# A nanobody against a PqqD family protein

The target is a PqqD family protein from Thermomonas sp., or possibly one domain of it. Its site combines an exposed strand with helices bearing hydrophobic and charged side chains.

Target sequence: MEHRRLRRSPDALATQVDGDIMMLVLSTGMYHSLSGVAARIWEVLETPSTLDEISARIAEEYGVSLEQCRMDTQAFLADLSRAGLVDDFA

Starting nanobody sequence: QVQLVESGGGLVQAGGSLRLSCAVSGRTDRISYAGWFRQAPGKEREFVATIDWNGGSTLYADSVKGRFTISRDTAKNMVFLQMNSLKIEDTALYYCAVSFVYSSDDSGYRIPIIYWGQGTQVTVSS

Folding the sequences together gives this model.
């Protein structure tokens, strides 16, 4: 996971609504919303990125501990993957 | 995969009561808030009520204060909306939503995602 590049899933349709991101996963028909730092992580994933790359950017942008940010980001990305919102870039 | 299933909607006469339920399944260890929203035909989706998952504090739209009560069962991952003194203008599709947050409250930042249910219809007749 830590060395793999993650990308926005092509199965996820996303649009911005008032600074939040509203997403529909086509295969499940489920809607999701991202705000705040979660929306920023989605923006970073416009370019396929590793956990370490994402965590470093977020920790710097928000002035938070890199170690804590990596743990939080890893848990978030794992749940995005389970929801079909991100997958591996191969 | 997290899924939300609403139930308890239906047809009820004005002045009556309904209790909506929302079952949250899958990975549920990070629920921070739960809430109910509604959308009437031709109108925007509007906030109804939220509950802080751990602390239990609640917030209500002015239009439902004193009539609706949100609650949750954290052991069963259930969210409820008790609707009393129903009015015709309460007719809407009611959605359950849960917010997951991937940072501690004191970390200085939040990473939230909201999962939405498909909705359950409430129709109030005269």
């Amino acid at each position: 996971m830590e060395h793999r590049r993650l990308r926005r899933s092509p199965d996820a349709l996303a649009t911005q609504v008032d600074g939040d991101i509203m997403m529909l996963v086509l295969s499940t028909g489920m809607y999701h919303s991202l705000s705040g730092v979660a929306a920023r992580i989605w923006e970073v994933l416009e370019t396929p990125s590793t956990l370490d790359e994402i965590s470093a950017r977020i920790a710097e942008e928000y002035g938070v501990s890199l170690e804590q940010c990596r743990m939080d980001t890893q848990a978030f990305l794992a749940d995005l993957s389970r929801a079909g919102l991100v997958d591996d870039f191969a | 995969q997290v899924q939300l299933v609403e139930s308890g909607g239906g047809l009820v006469q004005a002045g009556g009561s309904l209790r909506l339920s929302c079952a949250v399944s899958g990975r549920t260890d990070r629920i921070s808030y739960a809430g109910w929203f509604r959308q009437a035909p031709g109108k925007e989706r509007e906030f109804v009520a939220t509950i802080d998952w751990n602390g239990g504090s609640t917030l209500y739209a002015d239009s439902v204060k004193g009539r609706f009560t949100i609650s949750r069962d954290t052991a069963k991952n259930m969210v409820f909306l008790q609707m009393n003194s129903l009015k015709i203008e309460d007719t809407a599709l009611y959605y359950c939503a849960v917010s997951f947050v991937y940072s501690s409250d004191d970390s200085g930042y939040r990473i939230p995602i909201i999962y939405w249910g498909q909705g359950t219809q409430v129709t109030v007749s005269s």

Every structure and binding change here is a computational prediction, not an observation. Numbering runs sequentially along each chain, without an antibody scheme, and residues belong to the binder unless assigned to the target. Each mutant is compared with its parent, the best design so far.

## Contacts around the target's helices

Arg27 forms a salt bridge with target Asp79 and touches target Arg82. Tyr109 rests against target Val37 and Val64 and hydrogen-bonds to target Asp72. Are p.Arg27Gln and p.Tyr109Leu together a help, a hindrance, or neither?

A large hindrance, as predicted, so the parent stays. The mutant cannot be placed reliably on the target. Losing partners for both aspartates may be responsible.

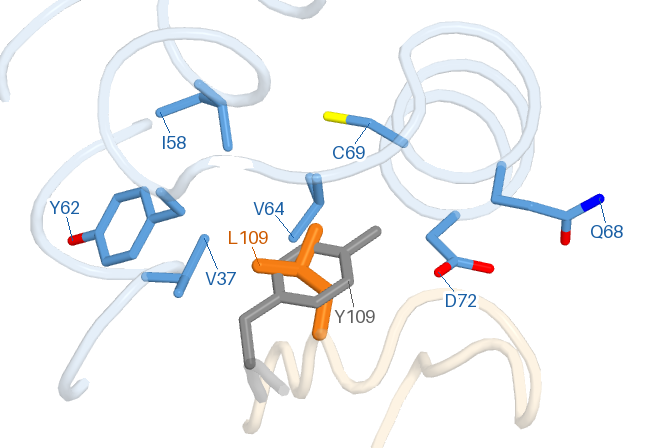
The p.Tyr109Leu site, with the old side chain gray, the new one orange, and target residues including Val37, Val64 and Asp72 blue. Here and below, any dashes link polar atoms that lie close in one sampled model; the text follows the consensus of the predictions, so the two can differ.

Pro112 touches target Ser35, and Tyr115 touches target His32. Should p.Pro112Gly and p.Tyr115Gln, with p.Tyr109Asp beside target Asp72, weaken binding?

Yes, predicted binding is far worse, and no dependable complex emerges. Two aromatic contacts disappear and Asp109 might repel target Asp72, but no mutation can be singled out.

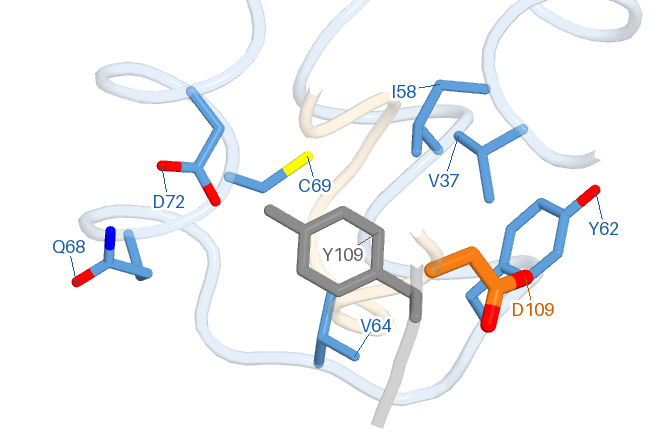
The p.Tyr109Asp site, laid onto the parent's pose near target Val37, Val64 and Asp72.

## The strand edge and its surroundings

Ile113 lies against target His32 and Leu34. Does p.Ile113Leu make the association less stable?

No, the modelled association is far more stable, and this mutant becomes the parent. Leu113 keeps target Leu34 and reaches target Phe76 and Leu80, while Trp116 gains contact with target Met22. Leucine branches farther from the backbone, which probably suits the hydrophobic space between strand and helix.

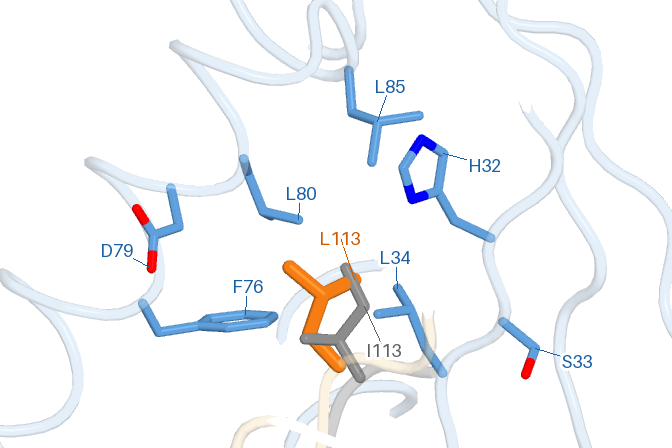
The p.Ile113Leu site among target His32, Leu34, Phe76 and Leu80.

Ser104 has no lasting contact with the target. What is your verdict on p.Ser104Ala?

It hinders predicted binding. Ala104 only grazes target Gln68 and Asp72, and these contacts do not explain the loss.

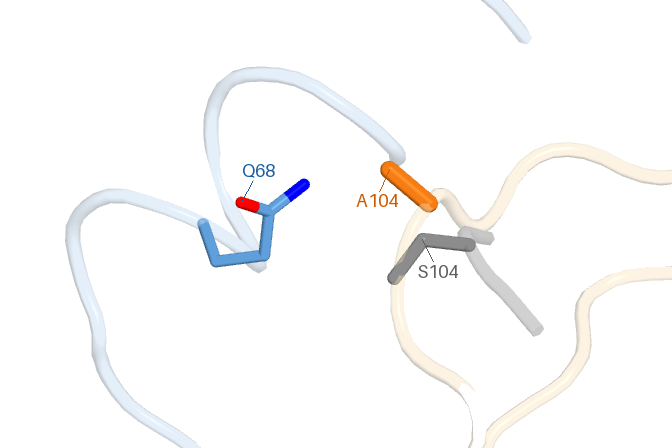
The p.Ser104Ala site beside target Gln68.

Gly55 makes no regular contact, Ser107 brushes target Val64, and Pro112 rests on target Ser35. Should a mutant with p.Gly55Asp, p.Ser107Glu and p.Pro112Gly bind worse than the parent?

No, it is predicted to bind better, and all three mutations are carried forward. Neither acidic side chain engages the target, and Tyr109 loses target Val37, but Gly112 forms a backbone hydrogen bond with target Ser35. Supplying the amide hydrogen that proline lacks is a plausible benefit, though this mutant does not isolate it.

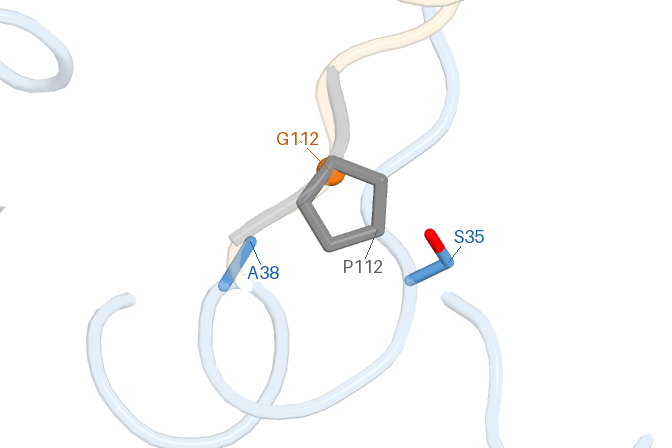
The p.Pro112Gly site beside target Ser35 and Ala38.

Ser99 has no steady partner, while Ile114 lies against target Ser33 and pairs with its backbone. Do p.Ser99Glu and p.Ile114Thr destabilize the complex?

No, computed stability rises, making this the new parent. Glu99 brushes target Ser35, Thr114 keeps the backbone bond, and Leu113 shifts its contact from target Phe76 to target Leu34. Polar side chains may suit the two target serines, but the credit cannot be divided.

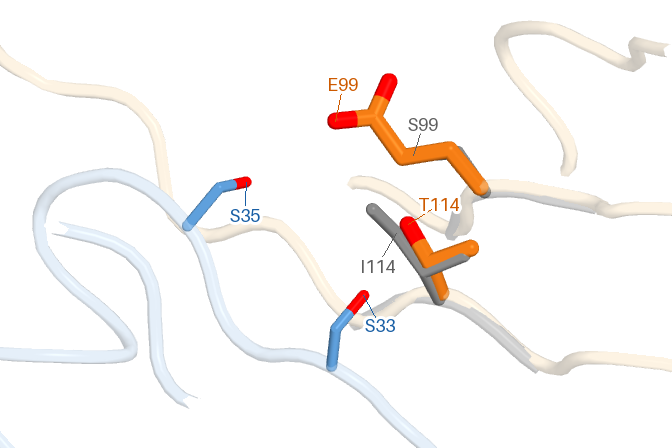
The p.Ile114Thr and p.Ser99Glu sites beside target Ser33 and Ser35.

Leu113 now nestles against target His32, Leu34 and Leu80. Does p.Leu113Glu help, hinder, or do neither?

It greatly hinders predicted binding, leaving no trustworthy arrangement of the complex. Burying a carboxylate among leucines probably costs it water without offering compensating partners.

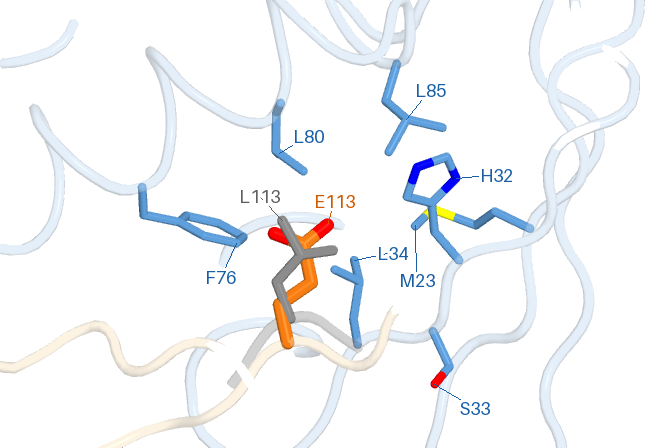
The p.Leu113Glu site, laid onto the parent's pose near target His32, Leu34 and Leu80.

## The helical face and the adjoining strand

Ile111 contacts target Val37, Ala38, Asp72 and Phe76, and Thr114 pairs with the backbone of target Ser33. Would you expect worse binding with p.Ile111Leu and p.Thr114Ile?

No, predicted binding is about the same, and the parent is retained. Leu111 adds target Ile41 and Ile114 leans on target Ser33, but Gly112 loses its bond to target Ser35. Gains and losses may cancel.

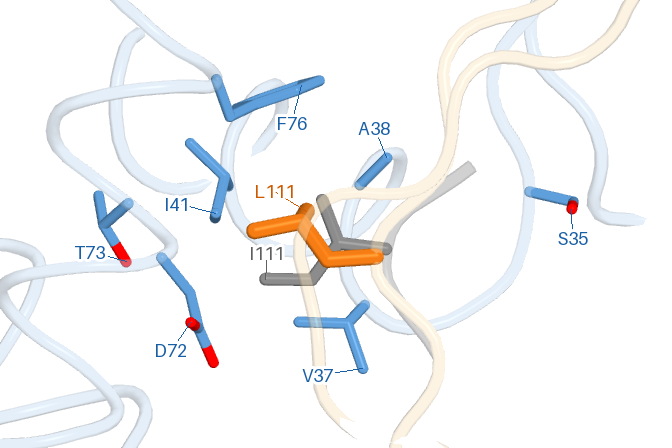
The p.Ile111Leu site among target Val37, Ala38, Ile41 and Phe76.

Tyr102 lies across target Ala75, Phe76 and Asp79, hydrogen-bonding to the same aspartate that Arg27 bridges. Do p.Arg27Ser and p.Tyr102Lys, with p.Thr114Ile beside target Ser33, make the association less stable?

Yes, far less stable in the prediction. Ser27 loses touch with the target, although Lys102 makes its own salt bridge to target Asp79 and Ile114 keeps the strand pairing. Binder Glu44 also nears the like-charged target Asp18. The new bridge apparently cannot offset the combined changes.

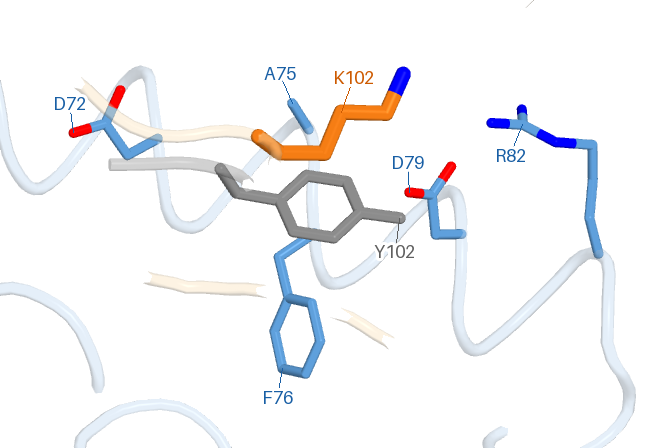
The p.Tyr102Lys site near target Ala75, Phe76 and Asp79.

Glu99 grazes target Ser35, while Gly112 and Thr114 pair with the backbones of target Ser35 and Ser33. How do you judge p.Glu99Gln, p.Gly112Pro and p.Thr114Ile together?

They are a predicted hindrance. Gln99 has no steady contact, Ile114 stays paired, and Pro112 touches target Ser35 without the hydrogen bond. This fits a preference for a backbone amide hydrogen at 112, though the other mutations may contribute.

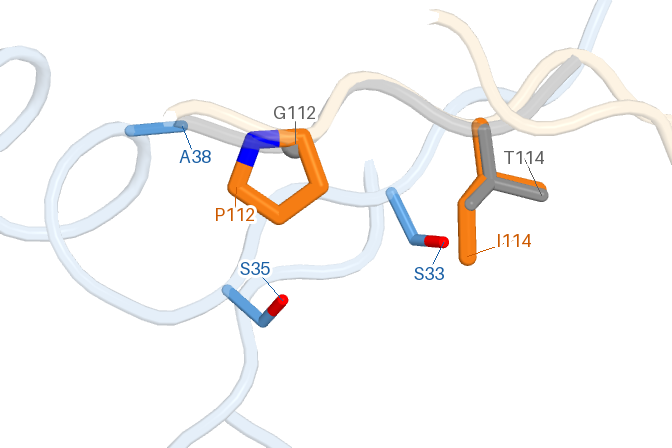
The p.Gly112Pro and p.Thr114Ile sites beside target Ser33, Ser35 and Ala38.

Phe100 skims target Asp79, and Gly112 bonds to target Ser35. Should p.Phe100Met with p.Gly112Ile bind worse than the parent?

No, computed binding is about equal, and the parent stays. Met100 makes no lasting contact, while Ile112 keeps the backbone bond and also rests against target Ser35. Glycine's small size therefore seems unnecessary.

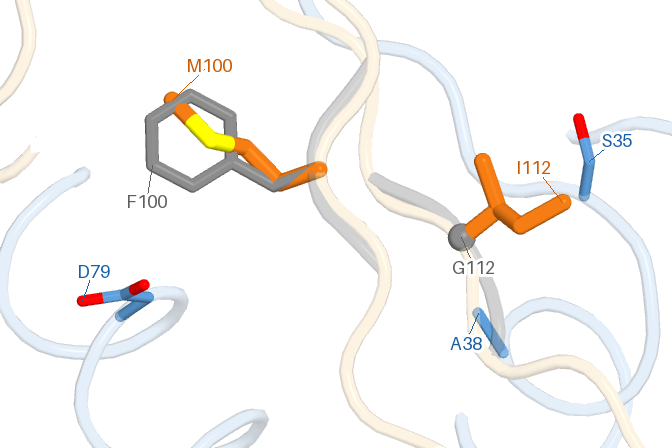
The p.Gly112Ile and p.Phe100Met sites with target Ser35, Ala38 and Asp79.

Tyr102 covers target Ala75 and Phe76 and bonds to target Asp79, while Gly108 lightly meets target Val37 and Tyr62. Do p.Tyr102Arg and p.Gly108Tyr loosen the association?

Yes, the modelled complex is less stable. Tyr108 still makes only glancing contacts. Arg102 forms a salt bridge with target Asp79 but approaches target Arg82, so repulsion may add to the cost of losing the ring.

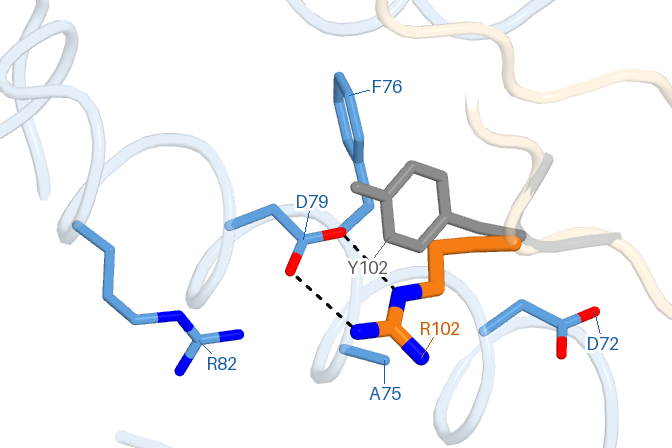
The p.Tyr102Arg site near target Phe76, Asp79 and Arg82.

With Tyr102 bonded to target Asp79 and Thr114 to target Ser33, are p.Tyr102Val and p.Thr114Leu a help, a hindrance, or neither?

A hindrance to predicted binding. Val102 touches target Asp72, Ala75 and Phe76 but misses target Asp79. Leu114 stays paired, yet Arg110 and Gly112 lose their backbone bonds to target Val37 and Ser35. Hydrophobic contact at 102 may be insufficient without tyrosine's reach and hydroxyl.

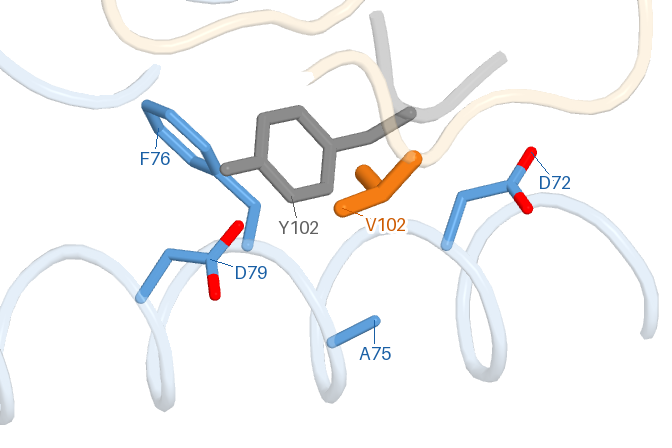
The p.Tyr102Val site near target Asp72, Ala75, Phe76 and Asp79.

Phe100 and Ser103 brush target Asp79 and Asp72, respectively, and Leu113 sits against target His32, Leu34 and Leu80. Should p.Phe100Val, p.Ser103Arg and p.Leu113Glu together weaken binding?

Yes, predicted binding is far worse, with no reliable placement. Glutamate at 113 does similar damage alone, so it probably suffices to explain this result.

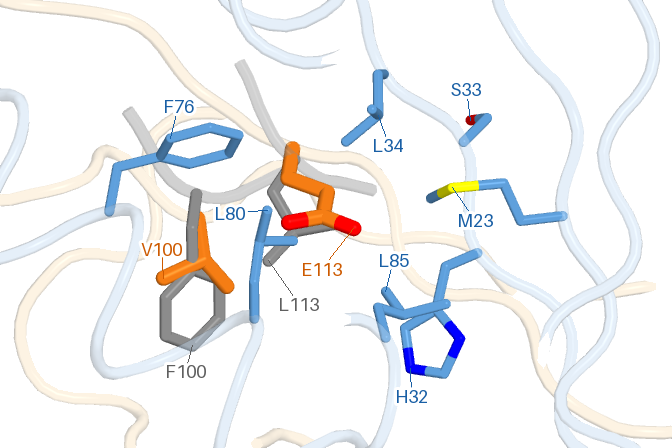
The p.Leu113Glu and p.Phe100Val sites, laid onto the parent's pose with target Leu34, Phe76 and Leu80.

## Side chains along the paired CDR3 backbone

Ile111 touches target Val37, Ala38, Asp72 and Phe76, and Gly112 pairs with target Ser35. Do p.Ile111Val and p.Gly112Arg make the association less stable?

No, computed stability is about the same, and the parent is kept. Val111 retains all those neighbours except target Asp72, and Arg112 preserves the backbone bond. Position 111 seems to accept several aliphatic shapes, while 112 appears to act through its main chain.

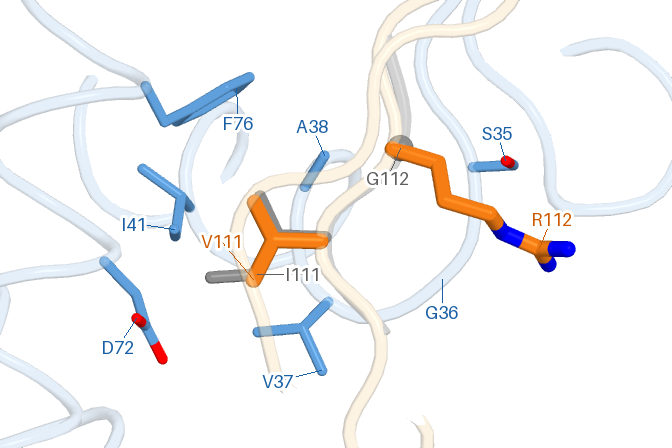
The p.Ile111Val and p.Gly112Arg sites near target Ser35, Val37, Ala38 and Phe76.

Arg110 pairs with the backbone of target Val37, and Tyr102 spans target Ala75, Phe76 and Asp79. What is your verdict on p.Tyr102Lys with p.Arg110Tyr?

A large predicted hindrance. Tyr110 keeps the backbone bond, Lys102 forms a salt bridge with target Asp79, and Leu113 loses target His32. Again a charge pair seems a poor substitute for tyrosine, although removing Arg110 may also matter.

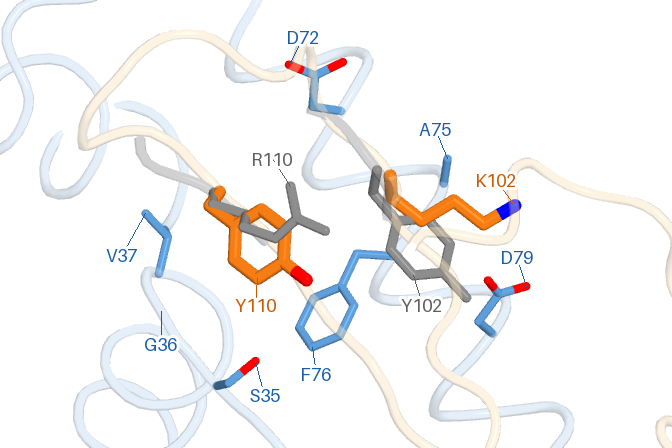
The p.Tyr102Lys and p.Arg110Tyr sites with target Val37, Phe76 and Asp79.

Leu113 contacts target His32, Leu34 and Leu80. Should the p.Leu113Val mutant bind worse than the parent?

Yes, it is expected to bind worse. Val113 touches target Leu34, Phe76 and Leu80 but loses target His32. Valine is shorter and, like isoleucine, branches next to the backbone, so shape probably matters alongside hydrophobicity.

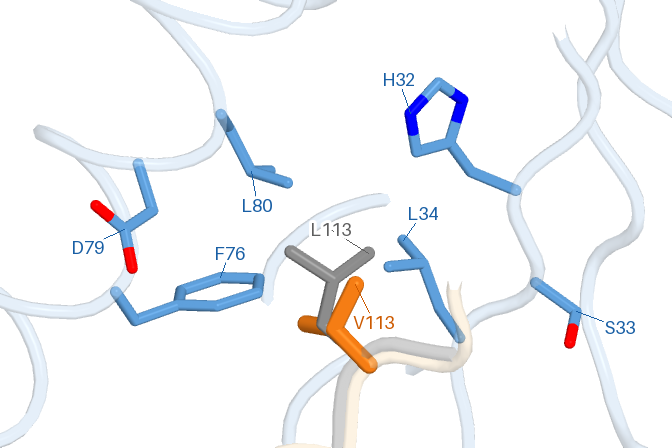
The p.Leu113Val site among target His32, Leu34, Phe76 and Leu80.

Leu113 and Tyr115 both touch target His32, and between them Thr114 pairs with target Ser33. Do p.Leu113Val, p.Thr114Ser and p.Tyr115Phe destabilize the complex?

Yes, predicted stability falls. Ser114 and Phe115 preserve their predecessors' contacts, while Val113 again trades target His32 for target Phe76. The valine, unfavorable alone, could account for the loss.

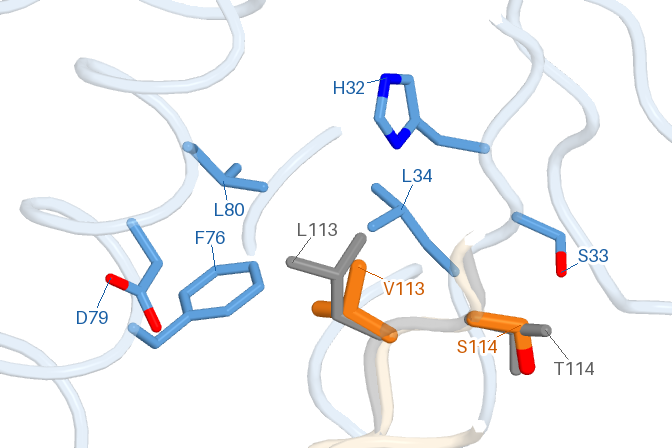
The p.Leu113Val and p.Thr114Ser sites near target His32, Ser33, Leu34 and Phe76.

## The whole interface

The best design carries p.Gly55Asp, p.Ser99Glu, p.Ser107Glu, p.Pro112Gly, p.Ile113Leu and p.Ile114Thr. It is predicted to bind far better than the starting nanobody, through a confidently modelled interface.

Final sequence: QVQLVESGGGLVQAGGSLRLSCAVSGRTDRISYAGWFRQAPGKEREFVATIDWNDGSTLYADSVKGRFTISRDTAKNMVFLQMNSLKIEDTALYYCAVEFVYSSDDEGYRIGLTYWGQGTQVTVSS

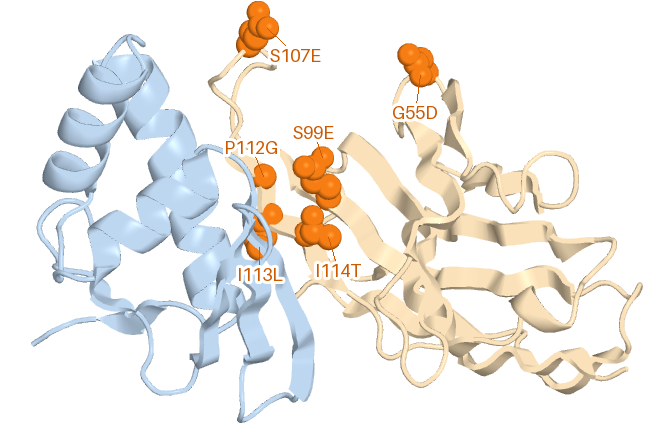
The final complex, with the target pale blue, the binder pale orange, and side chains that differ from the start as orange spheres.

The predictions favor a binder whose backbone at 110, 112, 114 and 116 hydrogen-bonds to target Val37, Ser35, Ser33 and Tyr31. The clearest side-chain preference is leucine at 113, between strand and helix. Position 111 accepts isoleucine, leucine or valine, and 112 accepts glycine, isoleucine or arginine. Threonine suits 114, though its effect is never isolated.

They also favor keeping Tyr102 and Tyr109, each combining ring contacts with a hydrogen bond to a target aspartate, although both are only replaced alongside other mutations. Arg27, Tyr115 and the unvaried Trp116 complete the modelled interface. The predictions disfavor glutamate or beta-branched residues at 113 and alanine at 104, and, less directly, proline at 112 and lysine, arginine or valine at 102.